# A nanobody against the corrinoid/iron-sulfur protein large subunit

Our target, from Bacillota, is the corrinoid/iron-sulfur protein large subunit, or possibly one domain of it: MYLNNIKLLFIQPCVAESKKIRFKAEFSSDVSNIMPYLNSVVKSGSYNSNMPSFTFKKDSRLINIYANDMTVAKAINETDAYSIMDFVKDLINETYDNKNSIEPNYEMRKKPSAFKIYSYLPKKNCKKCGETTCIAFASKLLTGVKTLNQCDVLEEEQYKEKLKSLNDLLELV

Our starting nanobody is: QLQLVESGGGLVQAGGSMRLSCAASRNIDKFVIGWHRQAPGKQRELVAKIGIFLPIYADSVKGRFTISRDNTKNTVYLQMNSLKVEDTAVYYCAAREAGIEEEYWGQGTQVTVSS

In silico complex, binder last:
Amino acid sequence: MYLNNIKLLFIQPCVAESKKIRFKAEFSSDVSNIMPYLNSVVKSGSYNSNMPSFTFKKDSRLINIYANDMTVAKAINETDAYSIMDFVKDLINETYDNKNSIEPNYEMRKKPSAFKIYSYLPKKNCKKCGETTCIAFASKLLTGVKTLNQCDVLEEEQYKEKLKSLNDLLELV
Amino acid sequence: QLQLVESGGGLVQAGGSMRLSCAASRNIDKFVIGWHRQAPGKQRELVAKIGIFLPIYADSVKGRFTISRDNTKNTVYLQMNSLKVEDTAVYYCAAREAGIEEEYWGQGTQVTVSS
């Protein structure tokens, strides 16, 4: 296996959310070379070739992958930490095993703007989601205060492709 | 030990659709599972595989075939659309646990596409 083991080093309370934890774990091997491939397969991720590092979100946890270790913010508890470590180990190893079928991406993805999100919304300003405008809804989607399922208009057949695009863009957040 | 049983093969007209199933004898959460095919007189070739995260397709089937998995049923599916005579082959399900070289193979199911 490319990455055989991840060892939990320490756990701390999160500064902003004291009921959640942050943690650091050490890799059994250097994973730097797989990061451009992770950047291709994890659409929500951000690659920094200078560190190097690869950062992404999984179910609101912020996961930072470095050459020899990882850090995670907003994990629920220690059980969740081990689940996240298994997830990261499997992701890295599967990406490595399939690297010949993956085109590496060396570019850093940027978070979408509220205007980019808005461009895919219905723009009806119907207020059914609780926001006065669709641009306000787009801003709340970026901060996580609102979710796409709170716009009923997006469930209409004519918005099917725009909804897929919105889901893809919001994975970058 | 892992046992794999293919089903869903048969005769179909060109342009038609067919769904193959591969049922595993135990939990497949950590397995890479795929479909290979062997046409008469040809070497066995990868058609599609699905890992924990990623589906991978051969160029000849991209856009026409979709692989999926249902871990609660220990089953992998191959949805084959827009079938061509060239798709005629015996289709084999194969599985390998990630990071382990041992492979498990099913017995195969015949798919015949008539013009």
């Amino acid at each position: 296996m490319y990455l055989n083991n991840i060892k939990l080093l320490f756990i701390q309370p999160c500064v902003a959310e004291s009921k959640k934890i942050r943690f650091k774990a050490e890799f059994s091997s250097d994973v730097s070379n797989i990061m451009p491939y992770l950047n291709s397969v994890v659409k929500s991720g951000s690659y920094n070739s200078n560190m190097p590092s690869f950062t992404f979100k999984k179910d609101s946890r912020l996961i930072n992958i470095y050459a020899n270790d990882m850090t995670v913010a907003k994990a629920i508890n220690e059980t969740d930490a081990y689940s996240i470590m298994d997830f990261v180990k499997d992701l890295i190893n599967e990406t490595y095993d399939n690297k010949n079928s993956i085109e590496p991406n060396y570019e850093m993805r940027k978070k979408p703007s509220a205007f980019k999100i808005y461009s895919y919304l219905p723009k009806k300003n119907c207020k059914k989601c609780g926001e006065t405008t669709c641009i306000a809804f787009a801003s709340k989607l970026l901060t996580g205060v609102k979710t796409l399922n709170q716009c009923d208009v997006l469930e209409e057949e004519q918005y099917k492709e725009k909804l897929k695009s919105l889901n893809d863009l919001l994975e970058l957040v | 030990q892992l046992q794999l049983v293919e089903s869903g093969g048969g005769l179909v007209q060109a342009g038609g659709s067919m769904r193959l199933s591969c049922a595993a004898s135990r939990n497949i959460d950590k397995f890479v599972i795929g479909w290979h095919r062997q046409a008469p007189g040809k070497q066995r070739e990868l058609v599609a595989k699905i890992g924990i995260f990623l589906p991978i397709y051969a160029d000849s089937v991209k856009g026409r075939f979709t692989i999926s998995r249902d871990n609660t049923k220990n089953t992998v599916y191959l949805q084959m659309n827009s079938l061509k005579v060239e798709d005629t082959a015996v289709y084999y399900c194969a599985a390998r646990e990630a990071g382990i070289e041992e492979e498990y193979w099913g017995q195969g199911t015949q798919v015949t596409v008539s013009s």

The site is largely helical. Along it, the target offers acidic Asp90 and Glu94, hydrophobic Val41, Phe87 and Leu91, and polar Asn98 and Ser101.

The nanobody meets it mainly through its second binding loop, CDR2, where the backbones of Ile52, Phe53 and Leu54 all hydrogen-bond to target Glu94. Nearby, nanobody Lys49 and Ile56 reach target Asn98, while Lys30 in CDR1 forms a salt bridge with target Asp90. Numbering runs sequentially along each chain, without an antibody scheme.

All structures and outcomes here are computed, so they describe predicted interface quality with no experiment behind them. Each variant carries one nanobody mutation and is compared with the parent sequence, meaning the best design so far.

## 1. Phenylalanine in place of Ile56

We begin with phenylalanine in place of Ile56, which is inferior by the score. Isoleucine rests against target Asn98 and Ser101, whereas the variant cannot be placed reliably on the target. The ring may be too bulky for this spot, and we keep isoleucine.

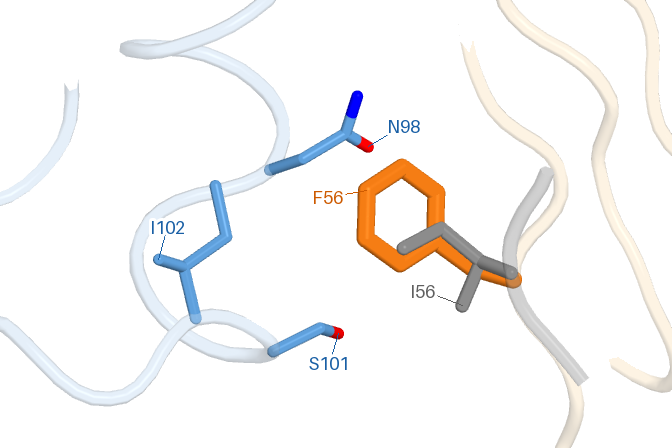
Phenylalanine (orange) in place of Ile56 (gray), with target Asn98, Ser101 and Ile102 in blue. Throughout, dashed lines are the polar contacts of just the one model drawn; the text goes by what most predictions agree on, which may be fewer bonds.

## 2. Isoleucine in place of Leu54

Isoleucine in place of Leu54 is superior by the score and gives us a new parent sequence. Like leucine, it touches target Val41 and makes a backbone hydrogen bond to Glu94, but it also packs against target Glu94 and Thr95. Branching closer to the backbone seems to fit this surface better, even though nanobody Lys49 loses its hydrogen bond to target Asn98.

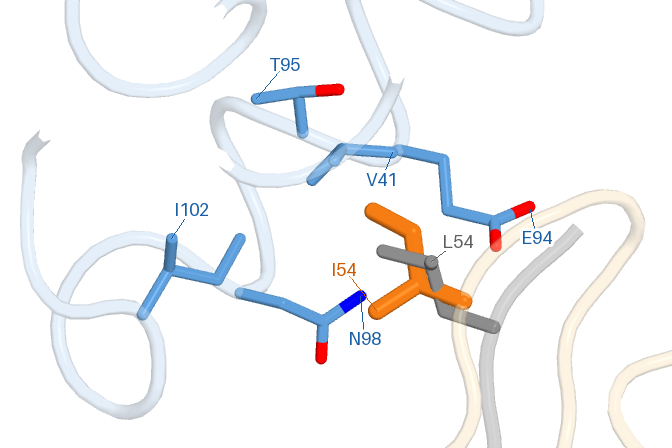
Isoleucine in place of Leu54, with target Val41, Glu94 and Thr95.

## 3. Glutamate in place of Ile52

With glutamate in place of Ile52, the design is far inferior by the score. Consider the neighbours: isoleucine lies against target Asp90, and its backbone bonds to target Glu94. Another negative charge here would probably be repelled, although the variant's position is too uncertain to show this.

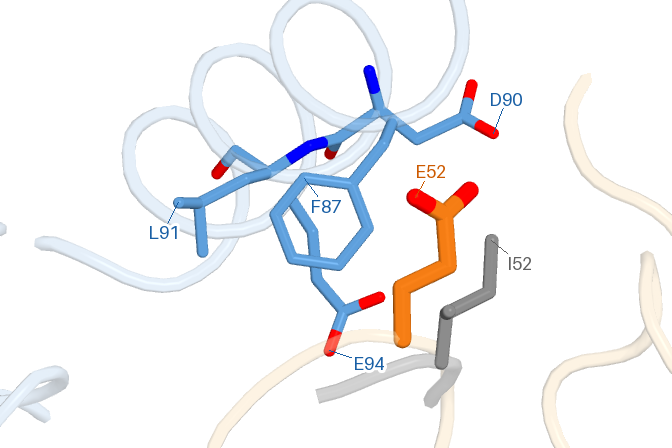
Glutamate in place of Ile52, with the variant laid onto the parent's pose beside target Phe87, Asp90, Leu91 and Glu94.

## 4. Arginine in place of Lys49

Arginine in place of Lys49 is about level by the score. In this parent, lysine only grazes target Asn98, and the longer arginine makes a hydrogen bond to it. So an extra modelled bond need not improve a design, and lysine stays.

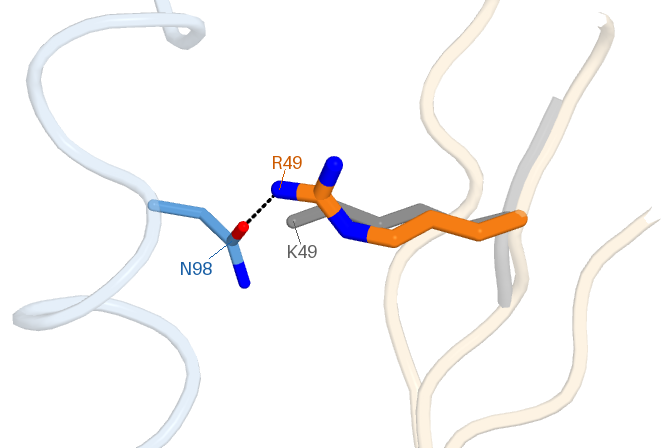
Arginine in place of Lys49, with target Asn98.

## 5. Serine in place of Phe53

Now put serine in place of Phe53, and the variant is far inferior by the score. Phenylalanine sits among target Phe87, Asp90, Leu91 and Glu94. With serine, no dependable arrangement of the complex emerges, plausibly because so small and polar a side chain cannot cover the hydrophobic part of that patch.

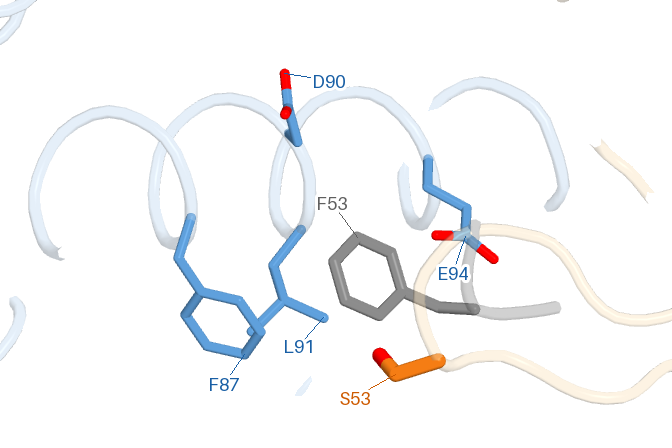
Serine in place of Phe53, with target Phe87, Asp90, Leu91 and Glu94.

## 6. Glutamine in place of Phe53

Glutamine in place of Phe53 is also inferior by the score, by a wide margin. It reaches farther than serine, yet the nanobody's placement is again uncertain. Length alone apparently cannot replace a flat, nonpolar ring against target Phe87 and Leu91.

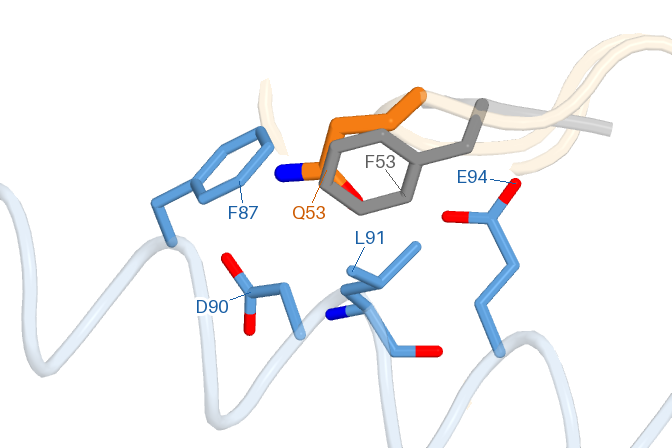
Glutamine in place of Phe53, with target Phe87, Asp90, Leu91 and Glu94.

## 7. Threonine in place of Pro55

Threonine in place of Pro55 is far superior by the score, and we carry it forward with Ile54. Neither proline nor threonine consistently touches the target. The new contacts appear in CDR1: Lys30 gains a salt bridge to target Asp86 and packs against Asp90, while nanobody Val32 meets target Glu94.

How might that happen? Proline restricts the backbone, so replacing it may let CDR2 relax and the neighbouring loop settle closer. That is an inference, since the local contacts offer no explanation.

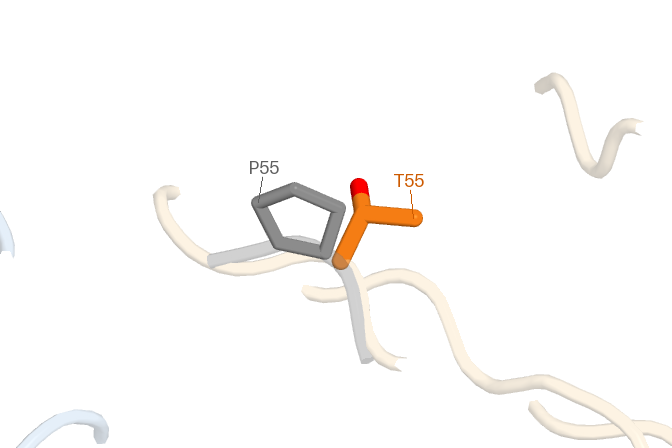
Threonine in place of Pro55, with no target residue near enough to be drawn.

## 8. Tyrosine in place of Gly99

Over in CDR3, tyrosine in place of Gly99 is inferior by the score. Glycine's backbone hydrogen bond to target Asp97 gives way to packing against target Met1 and Asn93 and a hydrogen bond to Asp90. Meanwhile, nanobody Arg96 loses its salt bridge to target Asp97, and nanobody Lys30 and Val32 lose their packing. Accommodating the ring seems to cost more than it brings.

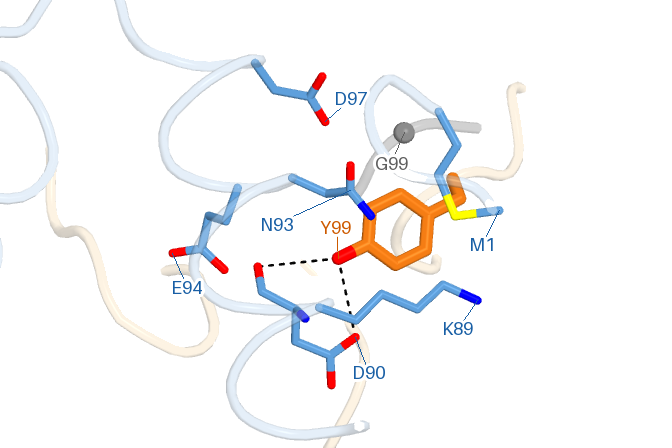
Tyrosine in place of Gly99, with target Met1, Asp90, Asn93 and Asp97.

## 9. Tryptophan in place of Phe53

Tryptophan in place of Phe53 leaves the design far inferior by the score. It retains the contacts with target Phe87 and Leu91 and the backbone bond to Glu94, but no longer packs against Asp90 or Glu94. Nanobody Lys30 also loses its bridge to target Asp86 and its packing against Asp90. Being aromatic appears insufficient here, and the ring's size and shape probably matter too.

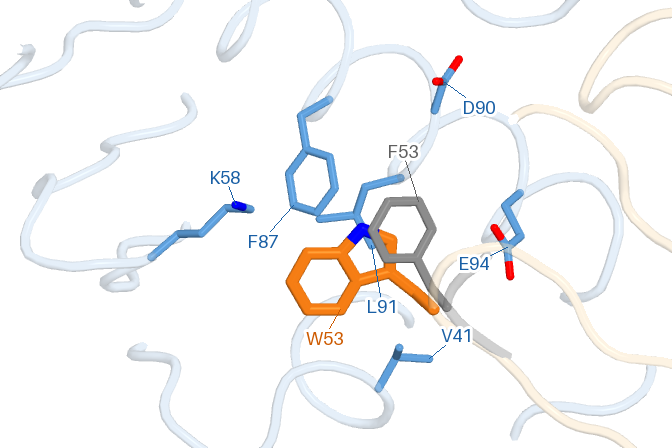
Tryptophan in place of Phe53, with target Phe87, Asp90, Leu91 and Glu94.

## 10. Leucine in place of Lys49

The variant with leucine in place of Lys49 is greatly inferior by the score. In the current parent sequence, lysine once more hydrogen-bonds to target Asn98, which leucine merely brushes. Nanobody Ile54 also loses contact with target Thr95, and nanobody Lys30 gives up its bridge to target Asp86 and its packing against Asp90. Since arginine is tolerated, this position seems to prefer a long, positively charged hydrogen-bond donor.

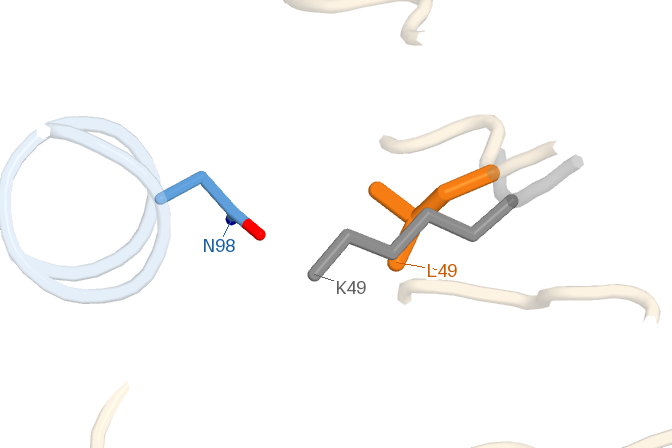
Leucine in place of Lys49, with target Asn98.

## 11. Glutamine in place of Phe53, with Thr55

Glutamine in place of Phe53 returns, now alongside Thr55, and is again far inferior by the score. The parent's ring still lies on the patch around target Phe87 and Leu91, while the variant finds no convincing placement. Whatever Thr55 contributes, it does not make up for that ring.

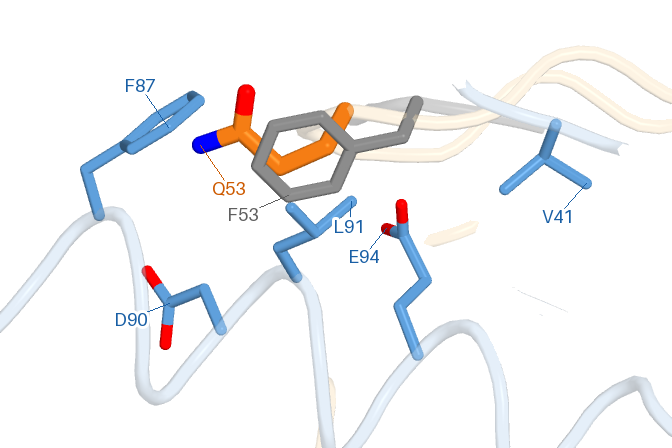
Glutamine in place of Phe53, with target Val41, Phe87, Asp90, Leu91 and Glu94.

## 12. Alanine in place of Val32

In CDR1, alanine in place of Val32 is superior by the score, so it joins Ile54 and Thr55 in the parent sequence. Valine leans on target Glu94, whereas alanine has no persistent target contact, and nanobody Lys30 stops packing against target Asp90. These contacts do not explain the improvement. Perhaps the smaller side chain leaves the surrounding loops more room.

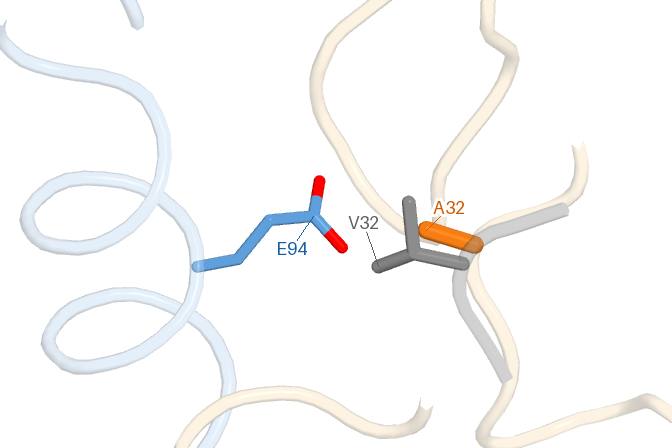
Alanine in place of Val32, with target Glu94.

## 13. Tyrosine in place of Gly99, with Ala32

With Ala32 present, tyrosine in place of Gly99 is far inferior by the score. It packs against target Met1, Asp90 and Asn93 and hydrogen-bonds to Asp90, but glycine's backbone bond to target Asp97 disappears. So do the salt bridge from nanobody Arg96 to Asp97 and the packing of nanobody Ala98 against target Asn93 and Glu94. In both backgrounds, then, tyrosine appears to disturb the way CDR3 meets the helix.

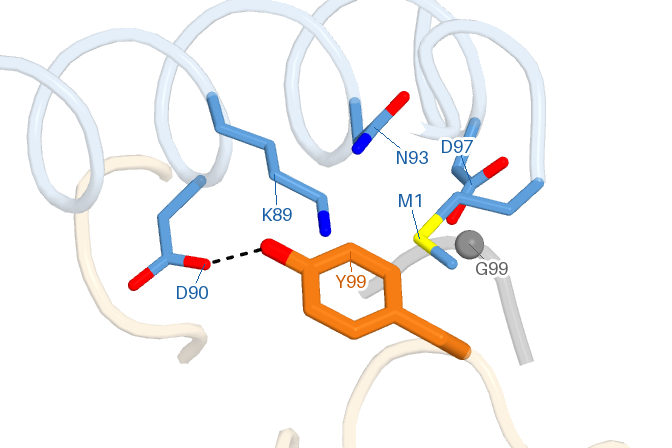
Tyrosine in place of Gly99, with target Met1, Lys89, Asp90, Asn93 and Asp97.

## 14. Lysine in place of Phe53

Lysine in place of Phe53 is inferior by the score, and by a long way. You might expect a positive charge to suit target Asp90 and Glu94, but the prediction yields no trustworthy complex. Phenylalanine also covers target Phe87 and Leu91, a job that a flexible, charged side chain presumably does poorly.

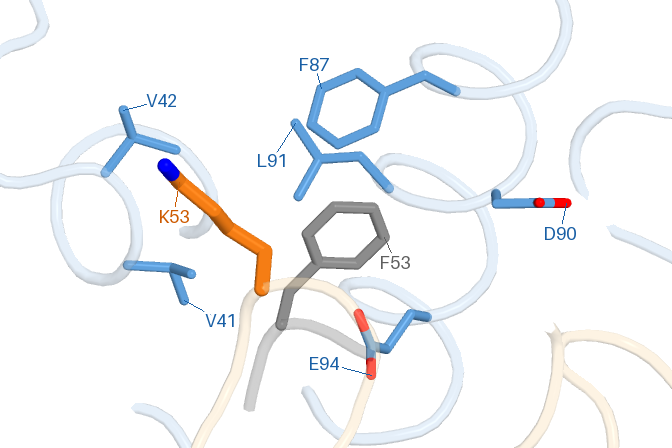
Lysine in place of Phe53, with target Phe87, Asp90, Leu91 and Glu94.

## 15. Asparagine in place of Ile54

With asparagine in place of Ile54, we get a variant that is inferior by the score. It keeps the contact with target Val41 and the backbone bond to Glu94, and even adds a hydrogen bond to that glutamate. However, isoleucine's packing against target Glu94 and Thr95 is gone. Together with the leucine comparison, this suggests that close packing matters more here than added polarity.

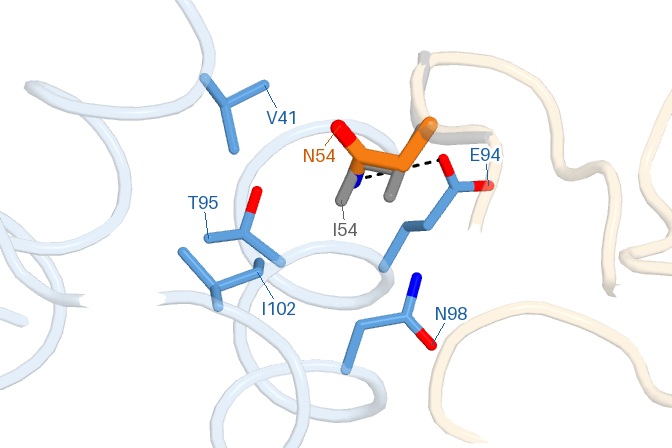
Asparagine in place of Ile54, with target Val41, Glu94 and Thr95.

## 16. Methionine in place of Gly51

Methionine in place of Gly51 is far inferior by the score. Glycine hardly reaches target Glu94, while methionine presses against it and the nanobody shifts. Nanobody Ile52 and Ala98 lose their packing against target Asp90 and Asn93, respectively, and nanobody Arg96 loses its bridge to target Asp97. The parent's arrangement probably has no room for so long a side chain.

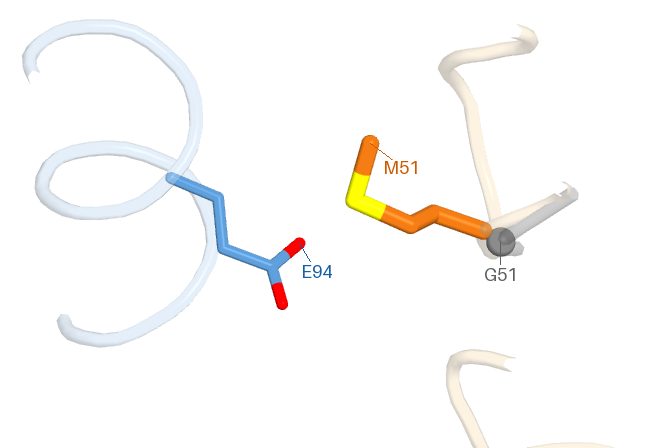
Methionine in place of Gly51 beside target Glu94, with the parent nanobody laid onto the new pose.

## What this target wants from a binder

The best design is variant 12, with alanine in place of Val32, isoleucine in place of Leu54 and threonine in place of Pro55. It is far superior to the start by the score, and its interface is predicted with confidence.

Here is its sequence: QLQLVESGGGLVQAGGSMRLSCAASRNIDKFAIGWHRQAPGKQRELVAKIGIFITIYADSVKGRFTISRDNTKNTVYLQMNSLKVEDTAVYYCAAREAGIEEEYWGQGTQVTVSS

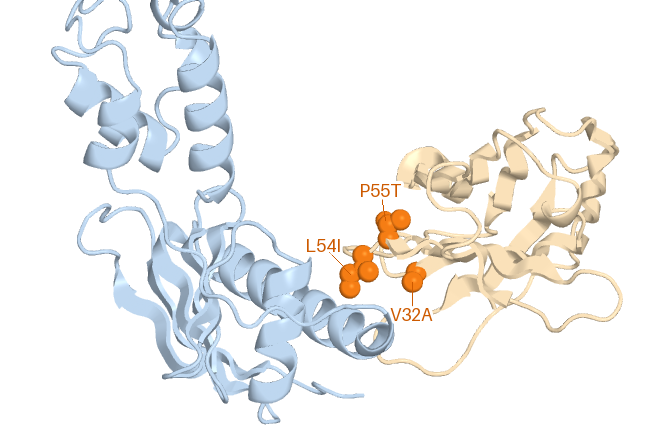
The whole final complex, with the target pale blue, the nanobody pale orange and the side chains of Ala32, Ile54 and Thr55 as orange spheres.

The predictions favor a CDR2 whose backbone at positions 52 to 54 hydrogen-bonds to target Glu94, with well-fitted hydrophobic side chains around it. That means Ile52 against target Asp90, Phe53 over target Phe87 and Leu91, and Ile54 against target Val41 and Thr95.

Around this core, they favor positive side chains with acidic or polar partners: Lys30 with target Asp90, Arg96 with target Asp97, and lysine or arginine at position 49 with target Asn98. Nanobody Ile56 and Ala98 add packing, though the roles of positions 30, 96 and 98 rest on modelled contacts alone. They also favor keeping Ala32, Gly51 and Gly99 small, and threonine over proline at position 55.

What should the binder avoid? The predictions disfavor glutamate at position 52, leucine at 49, asparagine at 54, added bulk at 51, 56 or 99, and a polar, charged or larger replacement for Phe53. On this surface, a new contact seems worthwhile only if the rest of the interface can accommodate it.